Side-chain substitutions in an antibody Fv modelled against a Saccharibacillus DUF2642 protein

The site on this DUF2642 domain-containing protein from Saccharibacillus posed a problem of mixed chemistry. Its largely helical surface placed arginines among acidic residues and small glycines, next to a strand of aliphatic side chains, so a binder had to accommodate both signs of charge as well as nonpolar surface. All structures and binding outcomes described here were predicted by computation, and none was measured.

Target sequence: MERMGQFNRRRGLRREVLGRLYDSWFELAGEPVILTGDEINGEIERKLAYRYLAEKGLLRMSPVGDGSFEVSITVQGIDRIEMTTGENE

Starting Fv: VH: EVQLQESGPSLVKPSQTLSLTCSVTGDSITGLYWNWIRKFPGNKLEYMGYILEEDYYNYNPSLKSRISITRDTSKNQYYLQLNSVTTEDTATYYCARSGYLKTLDYWGQGTTLTVSS VL: DVLMTQTPLSLPVSLGDQASISCRSSQSLRYFGGINYLEWYLQKPGQSPKLLIYKASNRASGVPDRFSGSGSGTDFTLKISRVEAEDLGVYYCFQSAHLPFTFGAGTKLELK

Here is the predicted structure of the unmutated complex.
Amino acid sequence: MERMGQFNRRRGLRREVLGRLYDSWFELAGEPVILTGDEINGEIERKLAYRYLAEKGLLRMSPVGDGSFEVSITVQGIDRIEMTTGENE
Amino acid sequence: EVQLQESGPSLVKPSQTLSLTCSVTGDSITGLYWNWIRKFPGNKLEYMGYILEEDYYNYNPSLKSRISITRDTSKNQYYLQLNSVTTEDTATYYCARSGYLKTLDYWGQGTTLTVSS
Amino acid sequence: DVLMTQTPLSLPVSLGDQASISCRSSQSLRYFGGINYLEWYLQKPGQSPKLLIYKASNRASGVPDRFSGSGSGTDFTLKISRVEAEDLGVYYCFQSAHLPFTFGAGTKLELK
Repeated sequence: MERMGQFNRRRGLRREVLGRLYDSWFELAGEPVILTGDEINGEIERKLAYRYLAEKGLLRMSPVGDGSFEVSITVQGIDRIEMTTGENE
Repeated sequence: EVQLQESGPSLVKPSQTLSLTCSVTGDSITGLYWNWIRKFPGNKLEYMGYILEEDYYNYNPSLKSRISITRDTSKNQYYLQLNSVTTEDTATYYCARSGYLKTLDYWGQGTTLTVSS
Repeated sequence: DVLMTQTPLSLPVSLGDQASISCRSSQSLRYFGGINYLEWYLQKPGQSPKLLIYKASNRASGVPDRFSGSGSGTDFTLKISRVEAEDLGVYYCFQSAHLPFTFGAGTKLELK
């Protein structure tokens, strides 16, 4: 049960991160978001969530020279969010 | 069209546990945030917490370990449990949906709970 | 906790007046991607709160253009260009940039 709870928390965090990028993509008309190094690297579980999503090709991220990152959802990330929204399966 | 409806008791005695249900139609409760908010006498609103996934939730620290928010995706419902209530928990309780940028875009009609001996 | 200070707390008006409500936060509400995490809600008597303005300045679907939101960071304003009877009720600002999320105390828009 504790292991399943950990899996669920990690899934939730990845969905939160990707979902924020999804909503931001449409709010910002396709412009990437600028995220602080604290958002990306300030907590181990969040850092791993961003790394996981990037390795899966669901987001892109690039450092911008001040510890911040330029981050955007990919079309694969968009498809992932739209596939899971409204599902009860 | 998304609709949320709260259900549960209207009266609870001090020290008991409040349990409320939010039934959601027109949307699946997977993939978005499902929130609880309450309005005290005098029109003050307090944000209580949300659930996104099993084991992924956040609670207002003012409620500490008294609060629990859970969901049942097979019934398309989510729940509020508030332990050890006092008369200060008398309020109208709302369930509400938010997207990933946390805007509360659909609210239930509210259910008034009185805590009285 | 982020303190949300609304002024005024009570705003008596005549129909047709312009109304302006201020919301000030104790911390910047610029958060994910530089977006201002500030909403305005209206609660009419006997109803649940309804979204008017999201992310400081965007009108929600079905909200008349006489409502406008402005501001950034810590200082935000809701304006109603010509108050109508259906606009009466309590207006709340809400921040979701910092946990725990917090509401302003509300501004009651009422007929004088």

Heavy- and light-chain residues of the binder carry the prefixes H: and L:, target residues carry none, and numbering is sequential along each chain. Each mutant was made from, and compared with, the working design, meaning the best one up to that point.

For H:L52F, predicted binding went down. The CDR-H2 leucine had rested against G12, R15 and E16 on a target helix, and the phenylalanine mutant could not be placed with confidence. A glycine lets a partner come close to the helix backbone, and a rigid ring may have been too large for that approach.

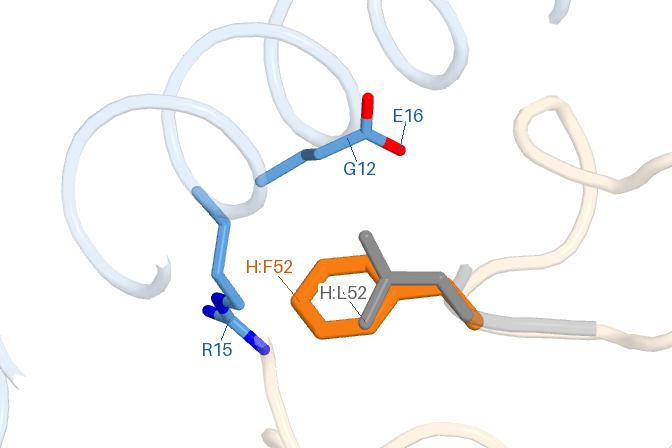
H:L52F laid onto the earlier design's pose near G12, R15 and E16, with the old side chain gray, the new one orange and target residues blue. Only one of the repeated predictions is pictured each time, with dashes for its possible hydrogen bonds; the discussion ignores those that don't recur across predictions.

The H:G99I variant was predicted to bind the target less well. This CDR-H3 glycine had only grazed D23, and no reliable complex emerged with isoleucine. A branched side chain could have crowded the loop or restricted its backbone, disturbing the neighbouring H:Y100 and H:L101, which both hydrogen-bonded to D23 through backbone contacts.

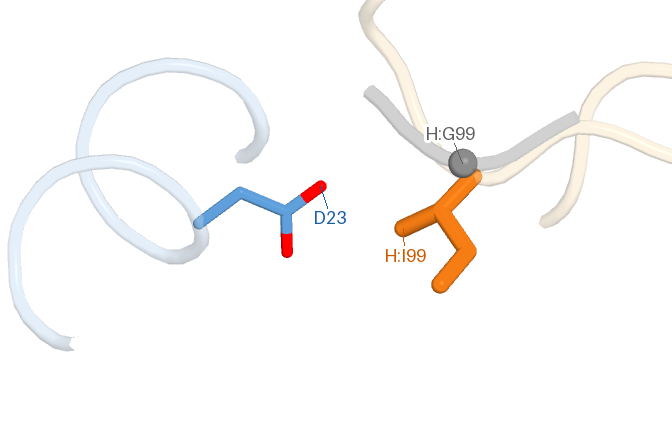
H:G99I overlaid on the earlier design's pose, with target D23.

Against the target, H:Y56F made for a worse binder in the prediction. The CDR-H2 tyrosine had lain across R9, G12, L13 and E16 and hydrogen-bonded to E16. Phenylalanine kept the ring but lacked the hydroxyl, and its binding geometry was uncertain, suggesting that the bond to the carboxylate helped to hold this loop in place.

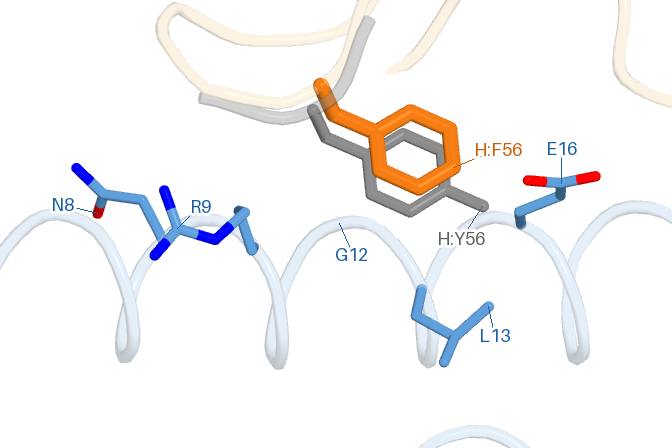
H:Y56F with target N8, R9, G12, L13 and E16.

What H:Y33F produced was tighter predicted binding. This CDR-H1 tyrosine had also hydrogen-bonded to E16, whereas phenylalanine simply leaned against it. E16 gained a salt bridge from H:K102 and contact with H:Y100, while H:E53 lost its salt bridge to R11 and bonded to the G12 backbone. Removing this hydroxyl may have freed E16 for a charged partner. The mutant became the working design.

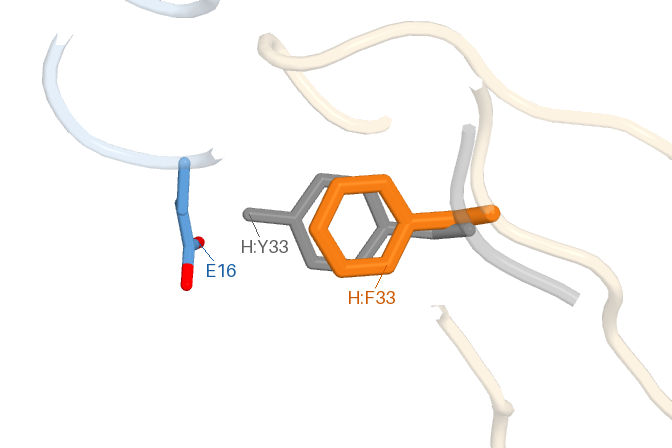
H:Y33F beside target E16.

L:F32L was judged a large loss for predicted binding. The CDR-L1 phenylalanine had sat against L21, V33, L35 and R20, a mostly nonpolar patch where helix and strand met. With leucine, the complex had no dependable arrangement. Hydrophobicity alone was apparently insufficient, and the patch seemed to need the breadth of an aromatic ring.

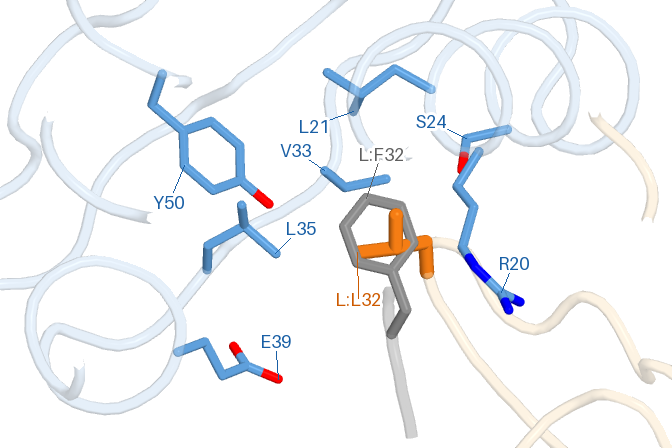
L:F32L with target R20, L21, S24, V33, L35, E39 and Y50.

For L:Y31K, computed binding fell. The CDR-L1 tyrosine had lain against R20 and hydrogen-bonded to it, but lysine made no lasting contact with the target. A flexible cation is a poor partner for an arginine, which plausibly explained the loss. A new contact between H:T30 and N88 did not compensate.

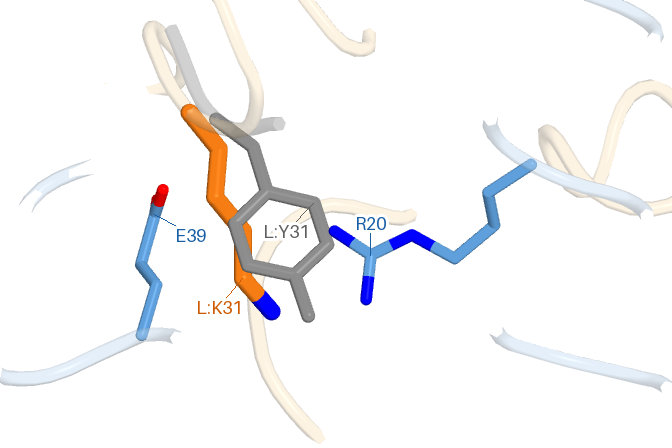
L:Y31K near target R20 and E39.

The H:E53D variant was expected to bind far more weakly. In the working design, this CDR-H2 glutamate hydrogen-bonded to the G12 backbone. Aspartate preserved the charge but was shorter by a methylene, and the mutant could not be positioned reliably. Reach therefore appeared to matter, in addition to acidity.

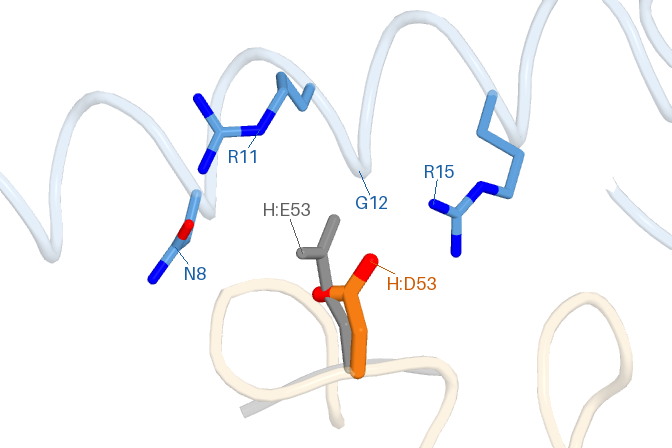
H:E53D superposed on the earlier design's pose, with target N8, R11, G12 and R15.

Against the target, L:F32W made for a much better predicted binder. Tryptophan retained the contacts with R20, L21, V33 and L35, extended to S24 and E39, and hydrogen-bonded to Y50. The indole offers a wider face than phenylalanine and an NH donor, and these probably outweighed the loss of contact between L:Y31 and R20. The mutation joined H:Y33F in the working design.

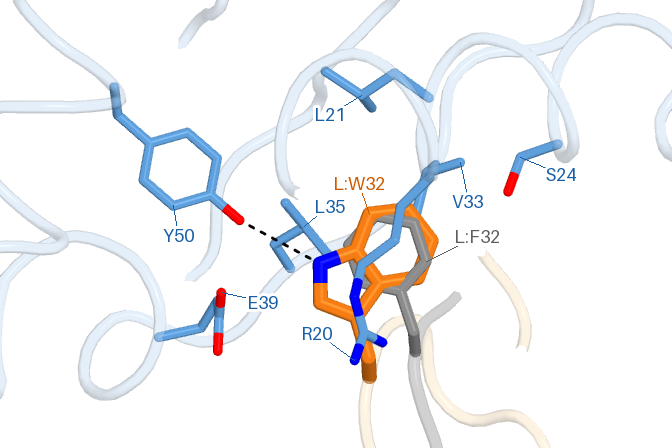
L:F32W among target R20, L21, S24, V33, L35, E39 and Y50.

What H:Y56R produced was much weaker computed binding. The tyrosine's contacts along R9, G12, L13 and E16 gave way to an ill-defined complex. Arginine could in principle have paired with E16, but it would also have brought positive charge close to R9. Together with H:Y56F, this suggested that the position needed both the ring and its hydroxyl.

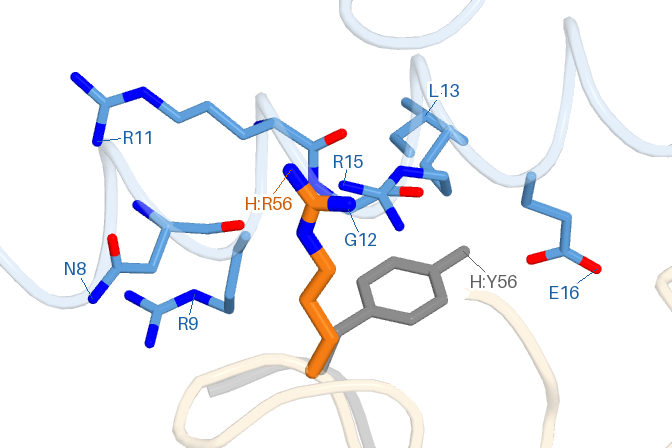
H:Y56R laid onto the earlier design's pose, with target N8, R9, R11, G12, L13, R15 and E16.

L:Y37R counted as a loss for modelled binding. Neither tyrosine nor arginine at this CDR-L1 position touched the target consistently. The mutant even restored the hydrogen bond from L:Y31 to R20 and added one from H:T30 to the T84 backbone, so the contacts did not explain the result.

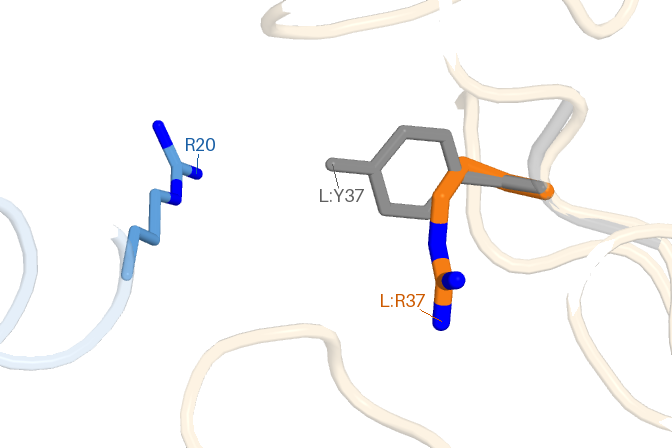
L:Y37R and target R20.

For H:K102I, predicted binding dropped sharply. The CDR-H3 lysine had formed a salt bridge with E16, despite lying near the like charge of R20, and isoleucine found no stable partner. The Fv settled in a different position, with H:Y56 against R11, H:F33 off E16 and H:D55 off N8. The salt bridge had probably helped to fix the alignment along the helix.

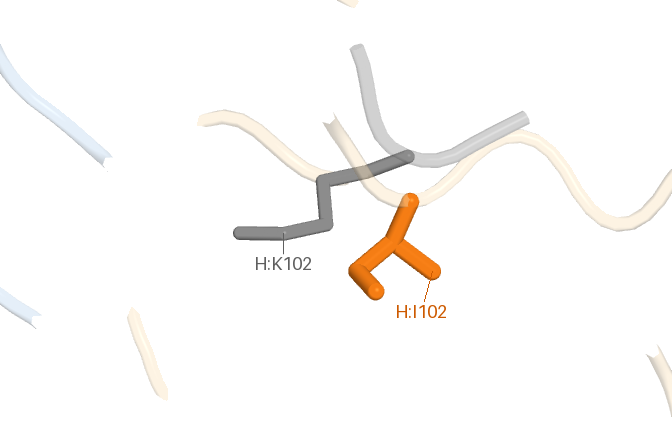
H:K102I, with the old binder laid onto the new pose and no target residue close enough to be drawn.

The L:G33A variant was predicted to bind the target better. The CDR-L1 glycine had only brushed the strand residues V33, I34 and L35, whereas alanine made definite contact with V33, and L:Y31 regained its hydrogen bond to R20. The methyl group probably filled a small nonpolar gap and may have steadied the loop. This mutation was carried forward with H:Y33F + L:F32W.

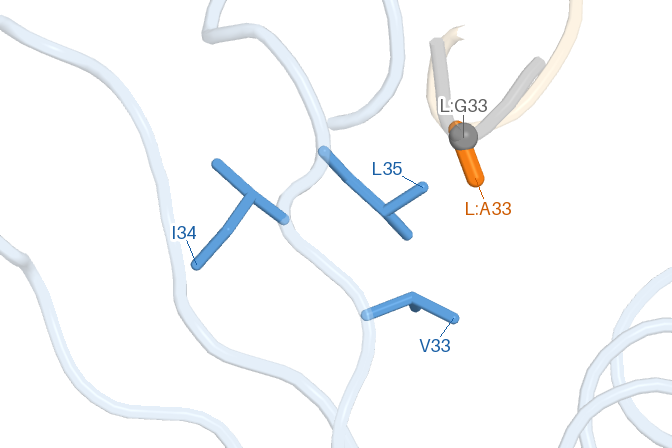
L:G33A beside target V33, I34 and L35.

Against the target, H:D55Q made for a far poorer binder in the model. The CDR-H2 aspartate had fitted against G5 and N8 and hydrogen-bonded to N8. Glutamine can also form hydrogen bonds, but it is longer and neutral, and no trustworthy placement was found. Either the added length or the missing charge beside an arginine-rich helix could have been responsible.

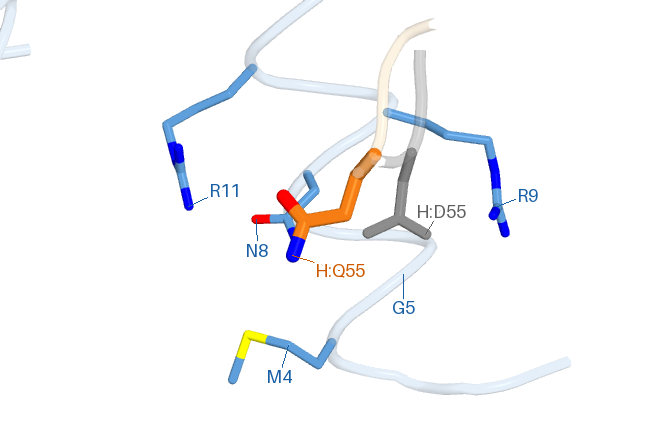
H:D55Q overlaid on the earlier design's pose, with target M4, G5, N8, R9 and R11.

What H:G31R produced was essentially unaltered predicted binding. The CDR-H1 glycine had made glancing contact with R15, and arginine made similarly faint contact with T84 and T85. The position seemed peripheral enough to accept a long, charged side chain without benefit or penalty. The working design kept its glycine.

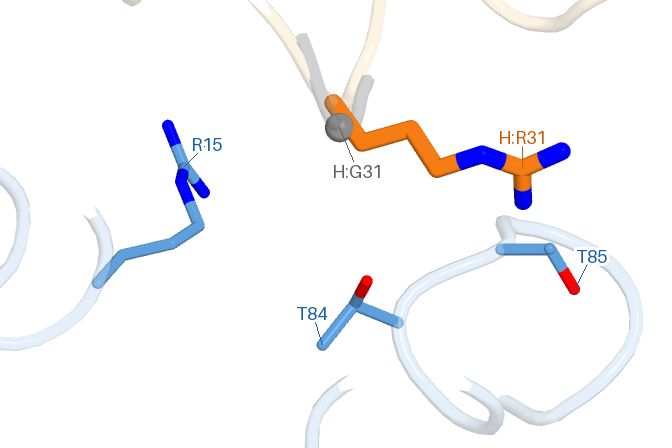
H:G31R with target R15, T84 and T85.

L:Y31W amounted to a large loss for computed binding. Tryptophan lay against E16 and R20 without the tyrosine's hydrogen bond to R20, and the whole Fv moved. H:D55 gained a salt bridge with R11, but H:F33 left E16, and H:L52 and H:E53 left G12. The bulkier ring may have displaced the heavy chain from its seat on the helix.

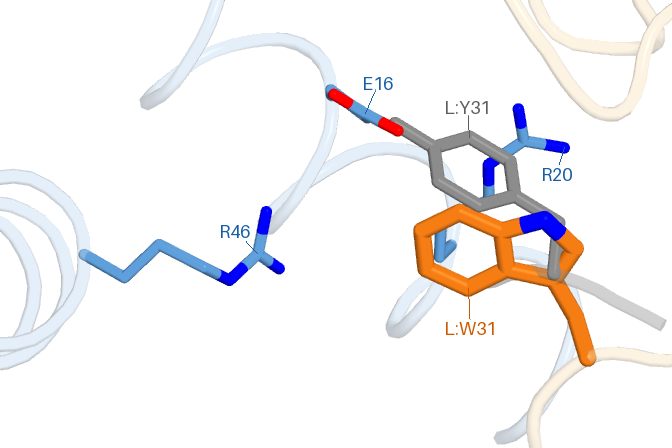
L:Y31W, with the old binder laid onto the new pose, near target E16, R20 and R46.

For L:A33V, predicted binding went down steeply. Alanine had fitted against target V33, but the valine mutant yielded no convincing complex. The room beside the strand was apparently enough for a methyl group and too little for a branched side chain, which might also have strained a loop that originally held glycine here.

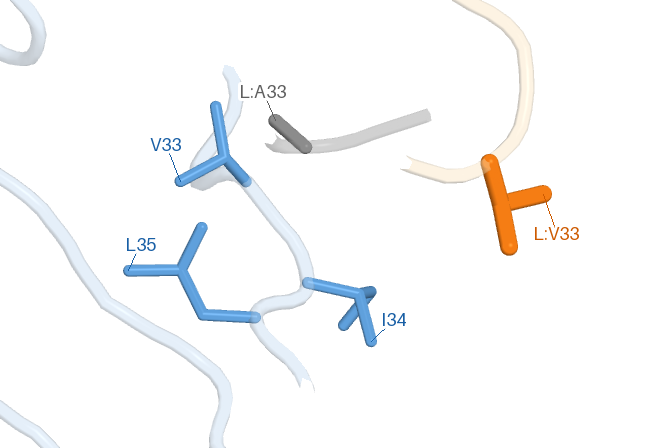
L:A33V superposed on the earlier design's pose, with target V33, I34 and L35.

The L:A33F variant was also expected to bind far less well. Where alanine had contacted only V33, phenylalanine also reached R20 and L21 and made a backbone hydrogen bond with E39, while L:W32 picked up V17 and R46. However, H:F33 lost E16, and H:L52 and H:E53 lost G12. The ring seemed to intrude on the tryptophan's patch, gaining local contact at the expense of the heavy chain's fit.

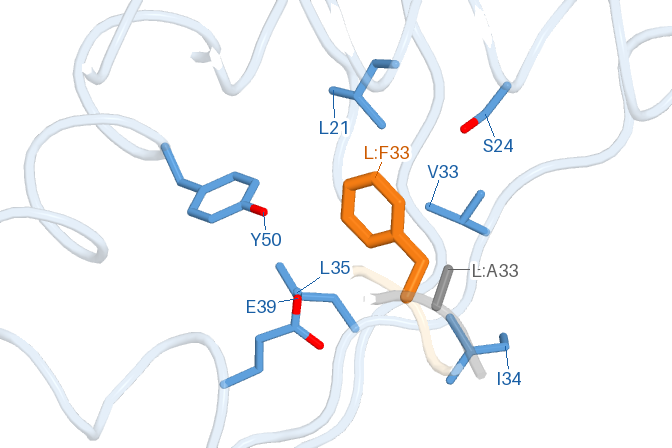
L:A33F with target L21, S24, V33, I34, L35, E39 and Y50.

Against the target, H:D55S made for a much weaker predicted binder. Serine only skimmed N8 and R11, lacking the aspartate's hydrogen bond to N8 and its contact with G5. The Fv was repositioned, with H:Y56 meeting R11 and R15, H:L52 and H:E53 leaving G12, and H:F33 leaving E16. Since both a longer and a shorter neutral residue fared badly, the carboxylate probably mattered, although exact length may have contributed.

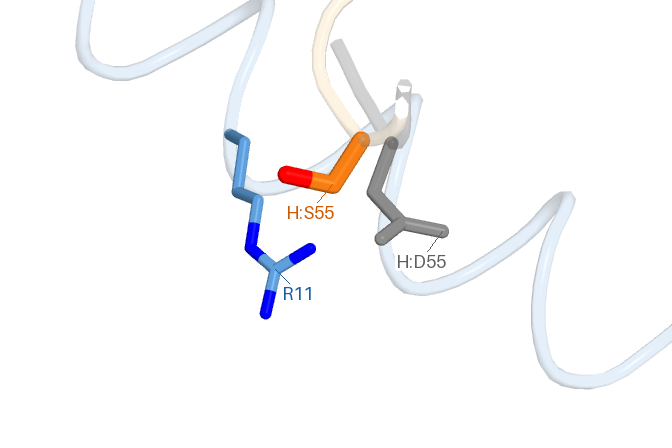
H:D55S, with the old binder laid onto the new pose, beside target R11.

The best design overall was H:Y33F + L:F32W + L:G33A. It was predicted to bind far better than the starting Fv, and its interface was modelled with confidence.

Final Fv: VH: EVQLQESGPSLVKPSQTLSLTCSVTGDSITGLFWNWIRKFPGNKLEYMGYILEEDYYNYNPSLKSRISITRDTSKNQYYLQLNSVTTEDTATYYCARSGYLKTLDYWGQGTTLTVSS VL: DVLMTQTPLSLPVSLGDQASISCRSSQSLRYWAGINYLEWYLQKPGQSPKLLIYKASNRASGVPDRFSGSGSGTDFTLKISRVEAEDLGVYYCFQSAHLPFTFGAGTKLELK

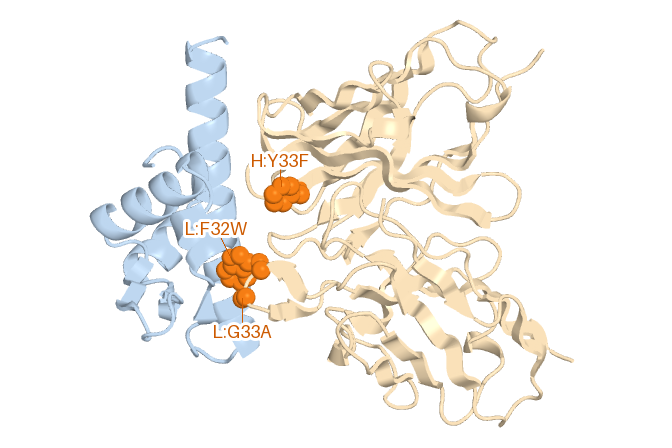
The final complex, with the target pale blue, the binder pale orange and side chains differing from the start shown as orange spheres.

Overall, the predictions favored a close polar fit along the helix and a broad aromatic group on the adjoining nonpolar patch. In CDR-H2, they favored aspartate at H:55 for N8, leucine at H:52 over G12, and the full reach of glutamate at H:53, which in the final model engaged both R11 and the G12 backbone. E16 was best served by tyrosine at H:56, lysine at H:102 and a ring without a hydroxyl at H:33. H:Y100 and H:L101 covered the stretch around R20 and D23, although neither was varied. In CDR-L1, the preferred set was tyrosine at L:31 for R20, tryptophan at L:32 to span L21, V33 and L35 and bond to Y50, and alanine at L:33 against V33.

The predictions disfavored added bulk at H:52, H:99, L:31 and, beyond a methyl group, L:33. They also disfavored shrinking H:53 or L:32, removing the charge at H:55 or H:102, and introducing a cation at H:56, L:31 or L:37. New contacts did not help in mutants that lost the heavy chain's hold on G12 and E16.